A tryptophan in a loop lined with arginines was the most distinctive residue of this site on a DUF488 family protein from Actinomycetes. The binder was a 64-residue minibinder. Every structure and effect reported here came from computational prediction, and none was measured.

Target sequence: MSTPKERNAEDVTADPPVVVERVYDHPTEGDGLRLFVDRLWPRGLRRDAFHFDDWAKDLAPSTELRHWYSHDVAAFSEFRERYVHELDSPTGRKAVARVQELAQGRPIVLLTATKDVSHSHAEVLAEYMLDRL

Starting binder: SNLKLILFYYKNEKGNIFYIQVLFDEKGYDINIYNLSDPYATDADDYEAKTAEDVVKIIKKATQ

The two are predicted to dock like this:
Amino acid sequence: MSTPKERNAEDVTADPPVVVERVYDHPTEGDGLRLFVDRLWPRGLRRDAFHFDDWAKDLAPSTELRHWYSHDVAAFSEFRERYVHELDSPTGRKAVARVQELAQGRPIVLLTATKDVSHSHAEVLAEYMLDRL
Amino acid sequence: SNLKLILFYYKNEKGNIFYIQVLFDEKGYDINIYNLSDPYATDADDYEAKTAEDVVKIIKKATQ
């Protein structure tokens, strides 16, 4: 009889520990660690336009990968593979470990300016971090 | 964090307009430059520098 023990701590109250919010959509404020994960500052926004605890630009895709992808939805599957490869590098793993340590078990909110969140690096990063928690 | 951000427009001698972001702390500078006069350049070029003098040199060269 398999025990439900590994599910007791993640019962009906368990929430995903990593979520994505778009900075232009009036992102929420909460108790989680709020990470801005774009390389570039969002155009048109003042320096105080949204709250973040850390600007984690070391988690953003490389300049070369960003330029290659250019938000081309048809290329999203290949973008995901290349970006996961960057995150799996020693530098990427160190960057992920840093923010997981900073979070101390709190939810992580990934903040991005990307228009199409479902085809964004922030979505890939959220999935990556959930798989490694 | 001691991270600072400077955002400004620059017009070169040819009349091309750039939007420039300089992000910096005690470890160095990240520079991102949009060429707003190029309708095919919808993204920024990214640069790094260790000194303010190198930031100026990079911006001058990239905005020629």

In the starting model, the binder's L5, L7 and Q21 lay against that tryptophan, the target's W41. Binder Y19 and Y34 met target R43, while binder D30, D43 and D46 formed salt bridges within a basic patch made of the target's R39, K57 and R66. Each trial changed the binder and was compared with the baseline, the best design up to that point.

In trial 1, L7P/N32H was predicted to boost binding greatly. On the third strand, N32 had touched only the target's L40, whereas histidine also reached W41 and W55 and hydrogen-bonded to the W41 backbone. A flat, polar ring plausibly suited a spot offering both aromatic faces and an exposed backbone. Proline at position 7, on the first strand, gave up leucine's contact with W41. The credit could not be divided between the changes, and both entered the baseline.

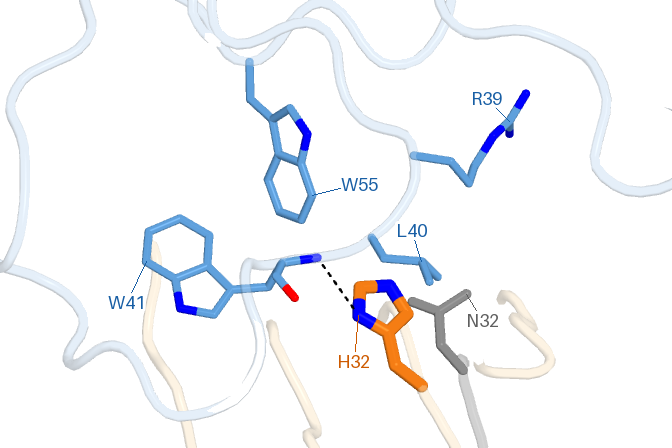
N32H beside target R39, L40, W41 and W55, with the old side chain gray, the new one orange and target residues blue. Throughout, dashed lines are the polar contacts of just the one model drawn; the description keeps to bonds found in a majority of the models.

Trial 2, D30E/Y34F, sharply diminished predicted binding. D30 had formed a salt bridge with the target's K57, and Y34, on the same strand, had rested against target R43. The variant could not be placed reliably, so it was unclear whether the longer acid, the missing hydroxyl or both were responsible.

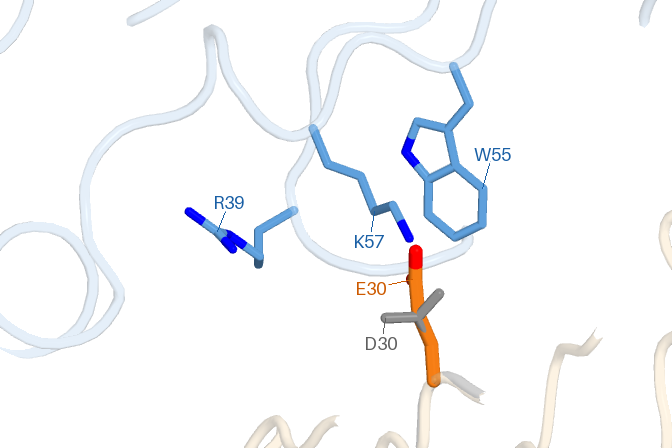
D30E, laid onto the earlier design's pose, with target R39, W55 and K57.

E13D, in trial 3, left predicted binding essentially unchanged. Neither acid made lasting contact with the target from this loop, which probably explained why shortening the side chain mattered so little. The baseline kept E13.

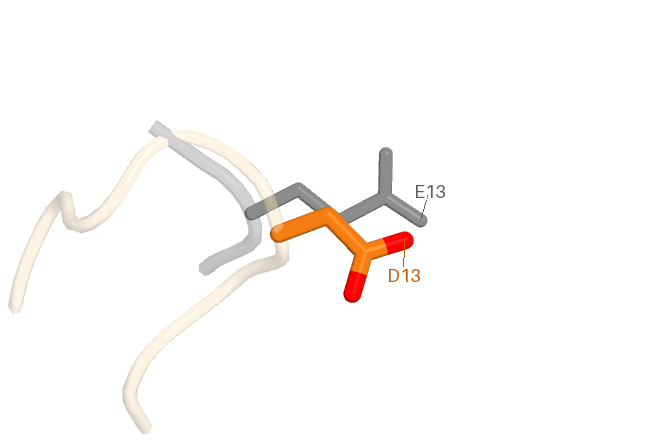
E13D, with no target residue close enough to be drawn.

Trial 4 introduced H32T and was predicted to diminish binding severely. Threonine still touched the target's L40 but lost W41, W55 and the backbone hydrogen bond, and binder L5 also came away from W41. Although threonine can form hydrogen bonds, its short, branched side chain probably could not reach this partner.

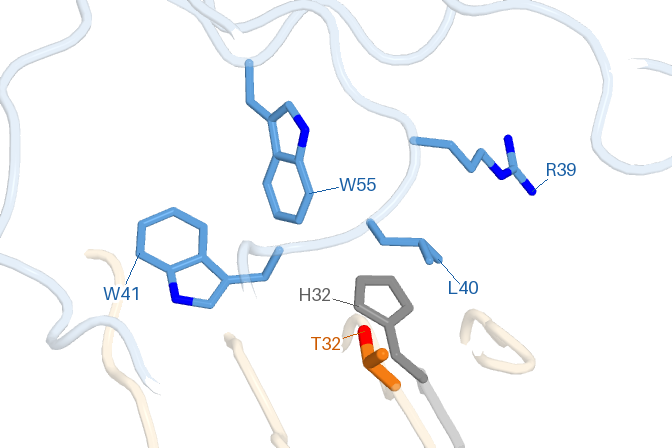
H32T with target R39, L40, W41 and W55.

With S1D/D30Q in trial 5, predicted binding fell steeply. The N-terminal serine had grazed the target's R47, and aspartate made no lasting contact. Q30 lay against target W55 and K57 but replaced the salt bridge to K57 with a hydrogen bond. Binder E48 picked up a bridge to that lysine, while binder Q21 lost its bond to the W41 backbone. Removing an acid from a basic surface was a plausible cause, though neither change was tested alone.

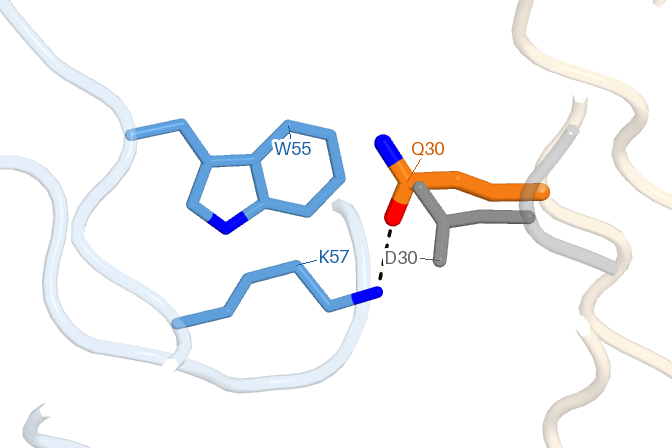
D30Q with target W55 and K57.

Trial 6, F24Q/H32N, was predicted to leave binding about where it was. Position 24 had no lasting target contact with either side chain. Asparagine at 32 lost the ring's contacts with the target's tryptophans but kept L40 and, unlike in the starting design, bonded to the W41 backbone. Binder L3 also gained contact with W41. Set beside the threonine result, this suggested that the hydrogen bond mattered more than the ring. The baseline stayed as it was.

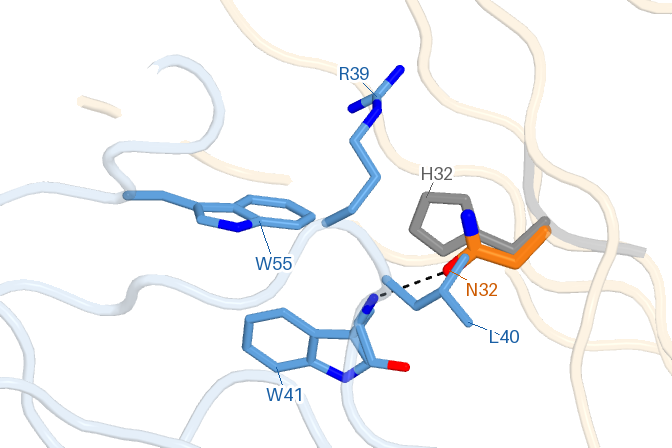
H32N with target R39, L40, W41 and W55.

In trial 7, D43Y diminished predicted binding. This binder loop residue traded a salt bridge with the target's R66 for contact with H67, and the neighbouring binder A44 lost its backbone hydrogen bonds to both. The bulky neutral ring seemed a poor substitute for a small acid beside this positively charged helix.

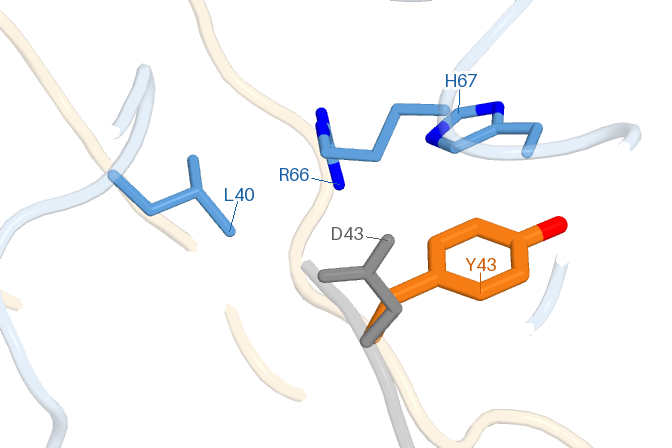
D43Y with target L40, R66 and H67.

A large drop in predicted binding followed L5D in trial 8. From the first strand, leucine had nestled against the target's W41, R46 and R47, whereas aspartate only brushed target L45. Binder Q21 also lost its bond to W41. Despite the arginines nearby, this spot apparently called for a nonpolar side chain to cover the tryptophan and the arginines' hydrocarbon stems.

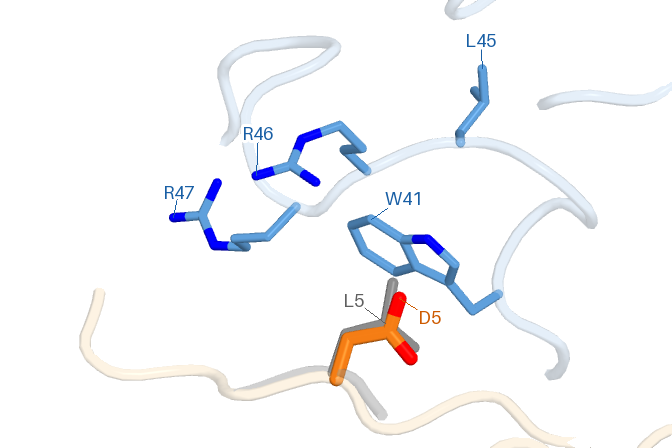
L5D with target W41, L45, R46 and R47.

Y19F, in trial 9, was predicted to boost binding. The second-strand ring kept its contact with the target's R43 and added G44. Losing the hydroxyl may have let it settle closer to the loop, where glycine leaves the backbone accessible. F19 joined the baseline.

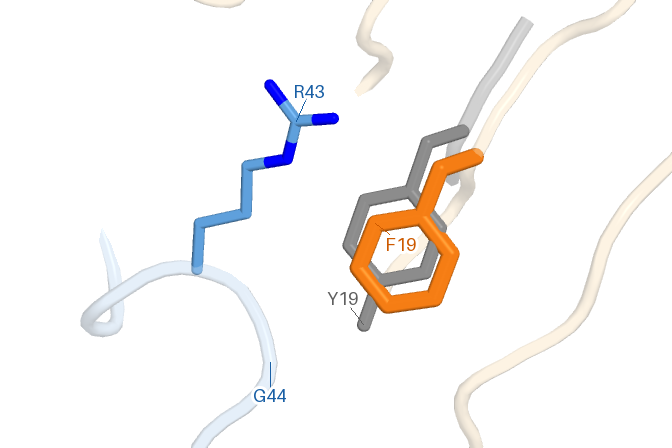
Y19F with target R43 and G44.

Trial 10 combined Q21L/L23F, and predicted binding was greatly diminished. On the second strand, Q21 had hydrogen-bonded to the backbone of the target's W41 and G44, and L23 had sat against W41 and W55. No dependable model of the complex emerged. Leucine lacks the amide for those bonds and phenylalanine might have crowded the tryptophans, but the two effects could not be separated.

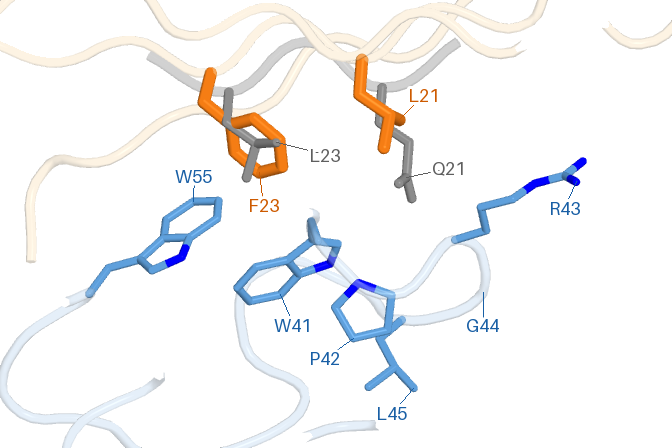
Q21L/L23F with target W41, P42, R43, G44, L45 and W55.

L3Y, in trial 11, was predicted to diminish binding heavily. In the N-terminal loop, tyrosine kept the backbone hydrogen bond to the target's R47 and the contact with W55. It lost leucine's packing against R47 and added a hydrogen bond to target K57. This modest exchange did not readily explain so large a loss.

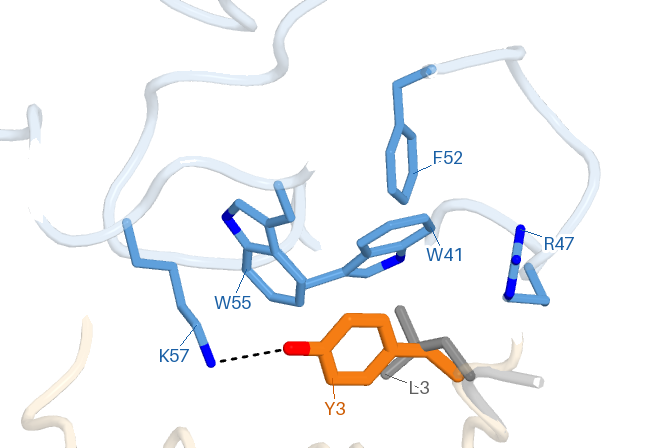
L3Y with target W41, R47, F52, W55 and K57.

For D45L in trial 12, predicted binding held roughly level. This fourth-strand aspartate had only skimmed the target's H67, and leucine made no lasting contact. Unlike the nearby binder D43, the acid had no salt bridge to the target to lose, which probably made it dispensable. The change was not retained.

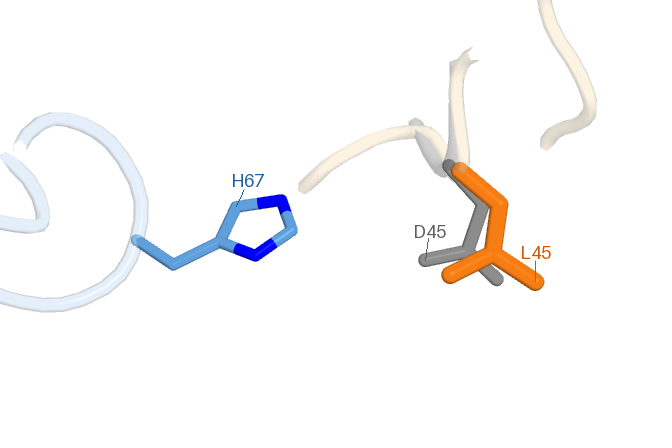
D45L with target H67.

Trial 13 made the single change L23Y, which was predicted to diminish binding drastically. Leucine had fitted against the target's W41 and W55, but the tyrosine variant had no trustworthy placement. Together with the earlier phenylalanine variant, this suggested too little room for an aromatic ring there.

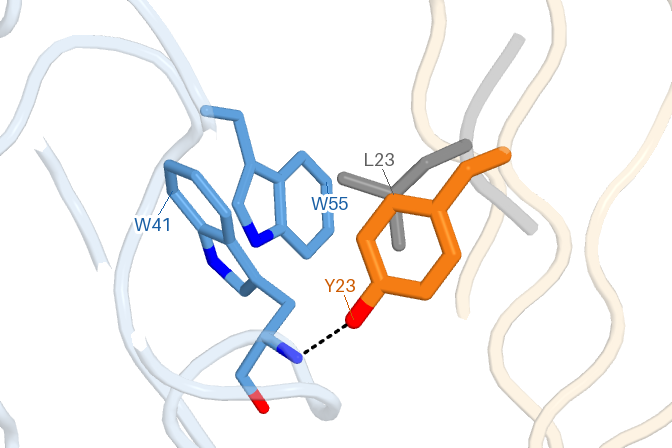
L23Y with target W41 and W55.

In trial 14, H32Y/D43H brought a steep decline in predicted binding. The changes replaced the histidine bonded to the target's W41 backbone with a longer ring and removed the acid paired with target R66. The pose was too uncertain to show new contacts. Either change could have contributed, since other replacements at each position had already lowered the prediction.

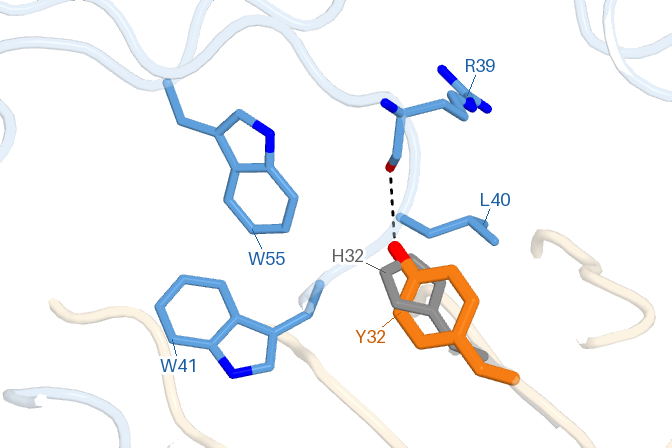
H32Y with target R39, L40, W41 and W55.

Q21M, in trial 15, strongly diminished predicted binding. Methionine rested against the target's W41 and R43 but could not supply glutamine's hydrogen bonds to the W41 and G44 backbone. Binder L3 also lost its packing against target R47, and F19 lost G44. Although similar in length to glutamine, methionine apparently could not hold the loop in place without an amide.

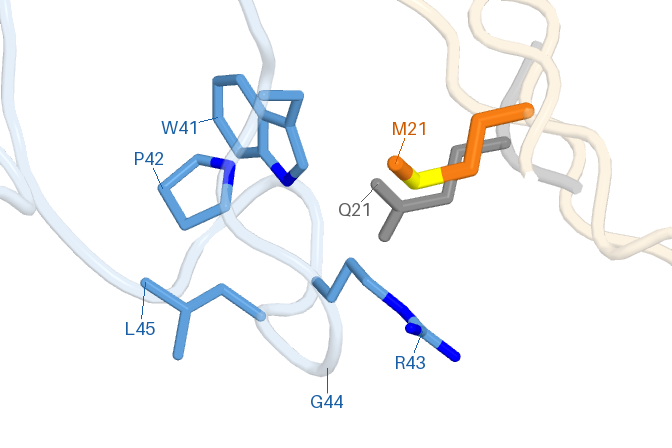
Q21M with target W41, P42, R43, G44 and L45.

Trial 16 tested Q21M/L36R and was likewise predicted to diminish binding by a wide margin. The binder shifted, and M21 now met the target's R98, E101 and L102, away from the W41 loop. Loop residue L36 had grazed target R43, while R36 just reached L102. Methionine alone had already caused a large loss, so the arginine's share was uncertain, though repulsion from target R43 might have encouraged the move.

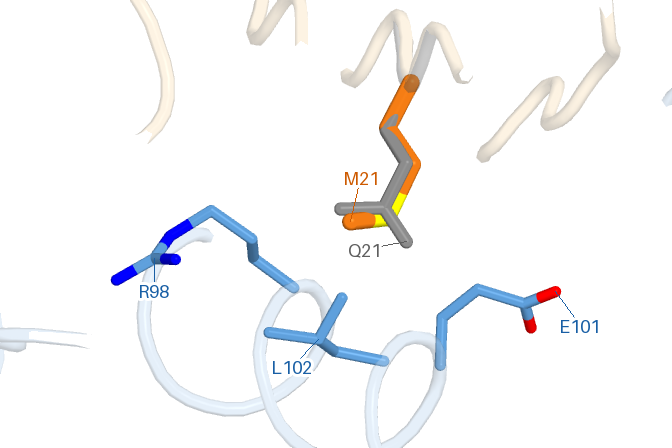
Q21M with target R98, E101 and L102, with the old binder laid onto the new pose.

With Y34H in trial 17, predicted binding was diminished. Tyrosine had lain against the target's R43, which the smaller histidine scarcely reached. Binder F19 lost target G44, and binder D30 and E48 lost their salt bridges to target R39. The broader ring probably gave the arginine a better surface to rest on.

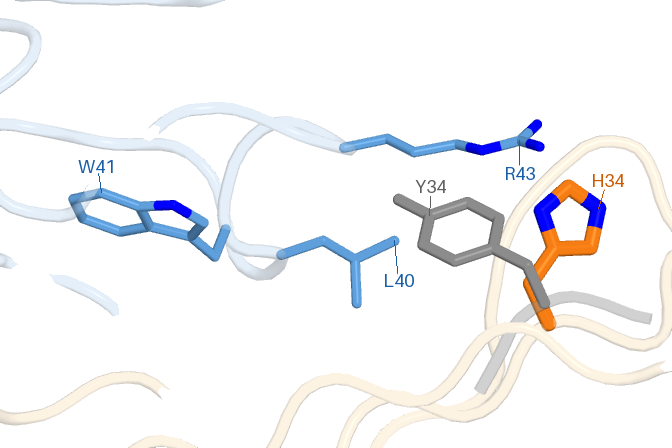
Y34H with target L40, W41 and R43.

The best design overall was the baseline set in trial 9, carrying L7P/Y19F/N32H. Its interface was modelled with confidence, and it was predicted to bind far better than the starting design.

Final binder: SNLKLIPFYYKNEKGNIFFIQVLFDEKGYDIHIYNLSDPYATDADDYEAKTAEDVVKIIKKATQ

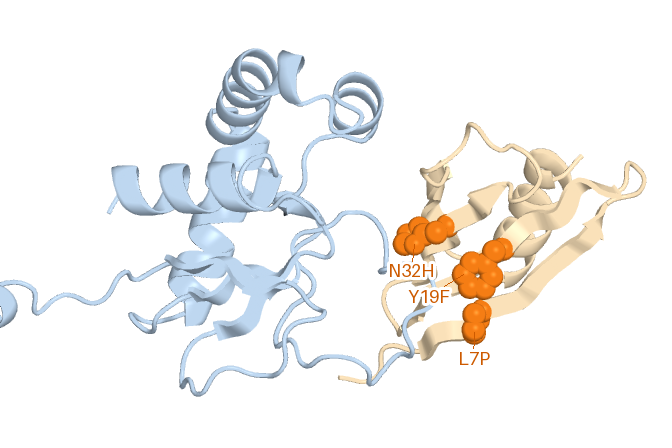
The final complex, with the target pale blue, the binder pale orange and side chains that differ from the start as orange spheres.

The predictions favored a binder that held the target's W41 loop through both its backbone and its side chains. Backbone hydrogen bonds came from glutamine at binder position 21 and histidine at 32, where asparagine also served in one paired variant. Leucines at 3, 5 and 23 covered the target's W41, W55 and R47, while phenylalanine at 19 and tyrosine at 34 flanked target R43. Aspartates at binder positions 30, 43 and 46 matched the target's R39, K57 and R66, although 30 was changed only alongside other positions and 46 was never varied. Peripheral positions 13 and 45 tolerated the changes tried.

The predictions argued against nonpolar side chains at binder position 21, threonine at 32, an acid at 5, aromatic rings at 3 or 23, a smaller ring at 34 and loss of the acid at 43. They favored placing the binder's negative charge at the target's basic patch, with compact nonpolar side chains and well-placed hydrogen bond donors around the tryptophan.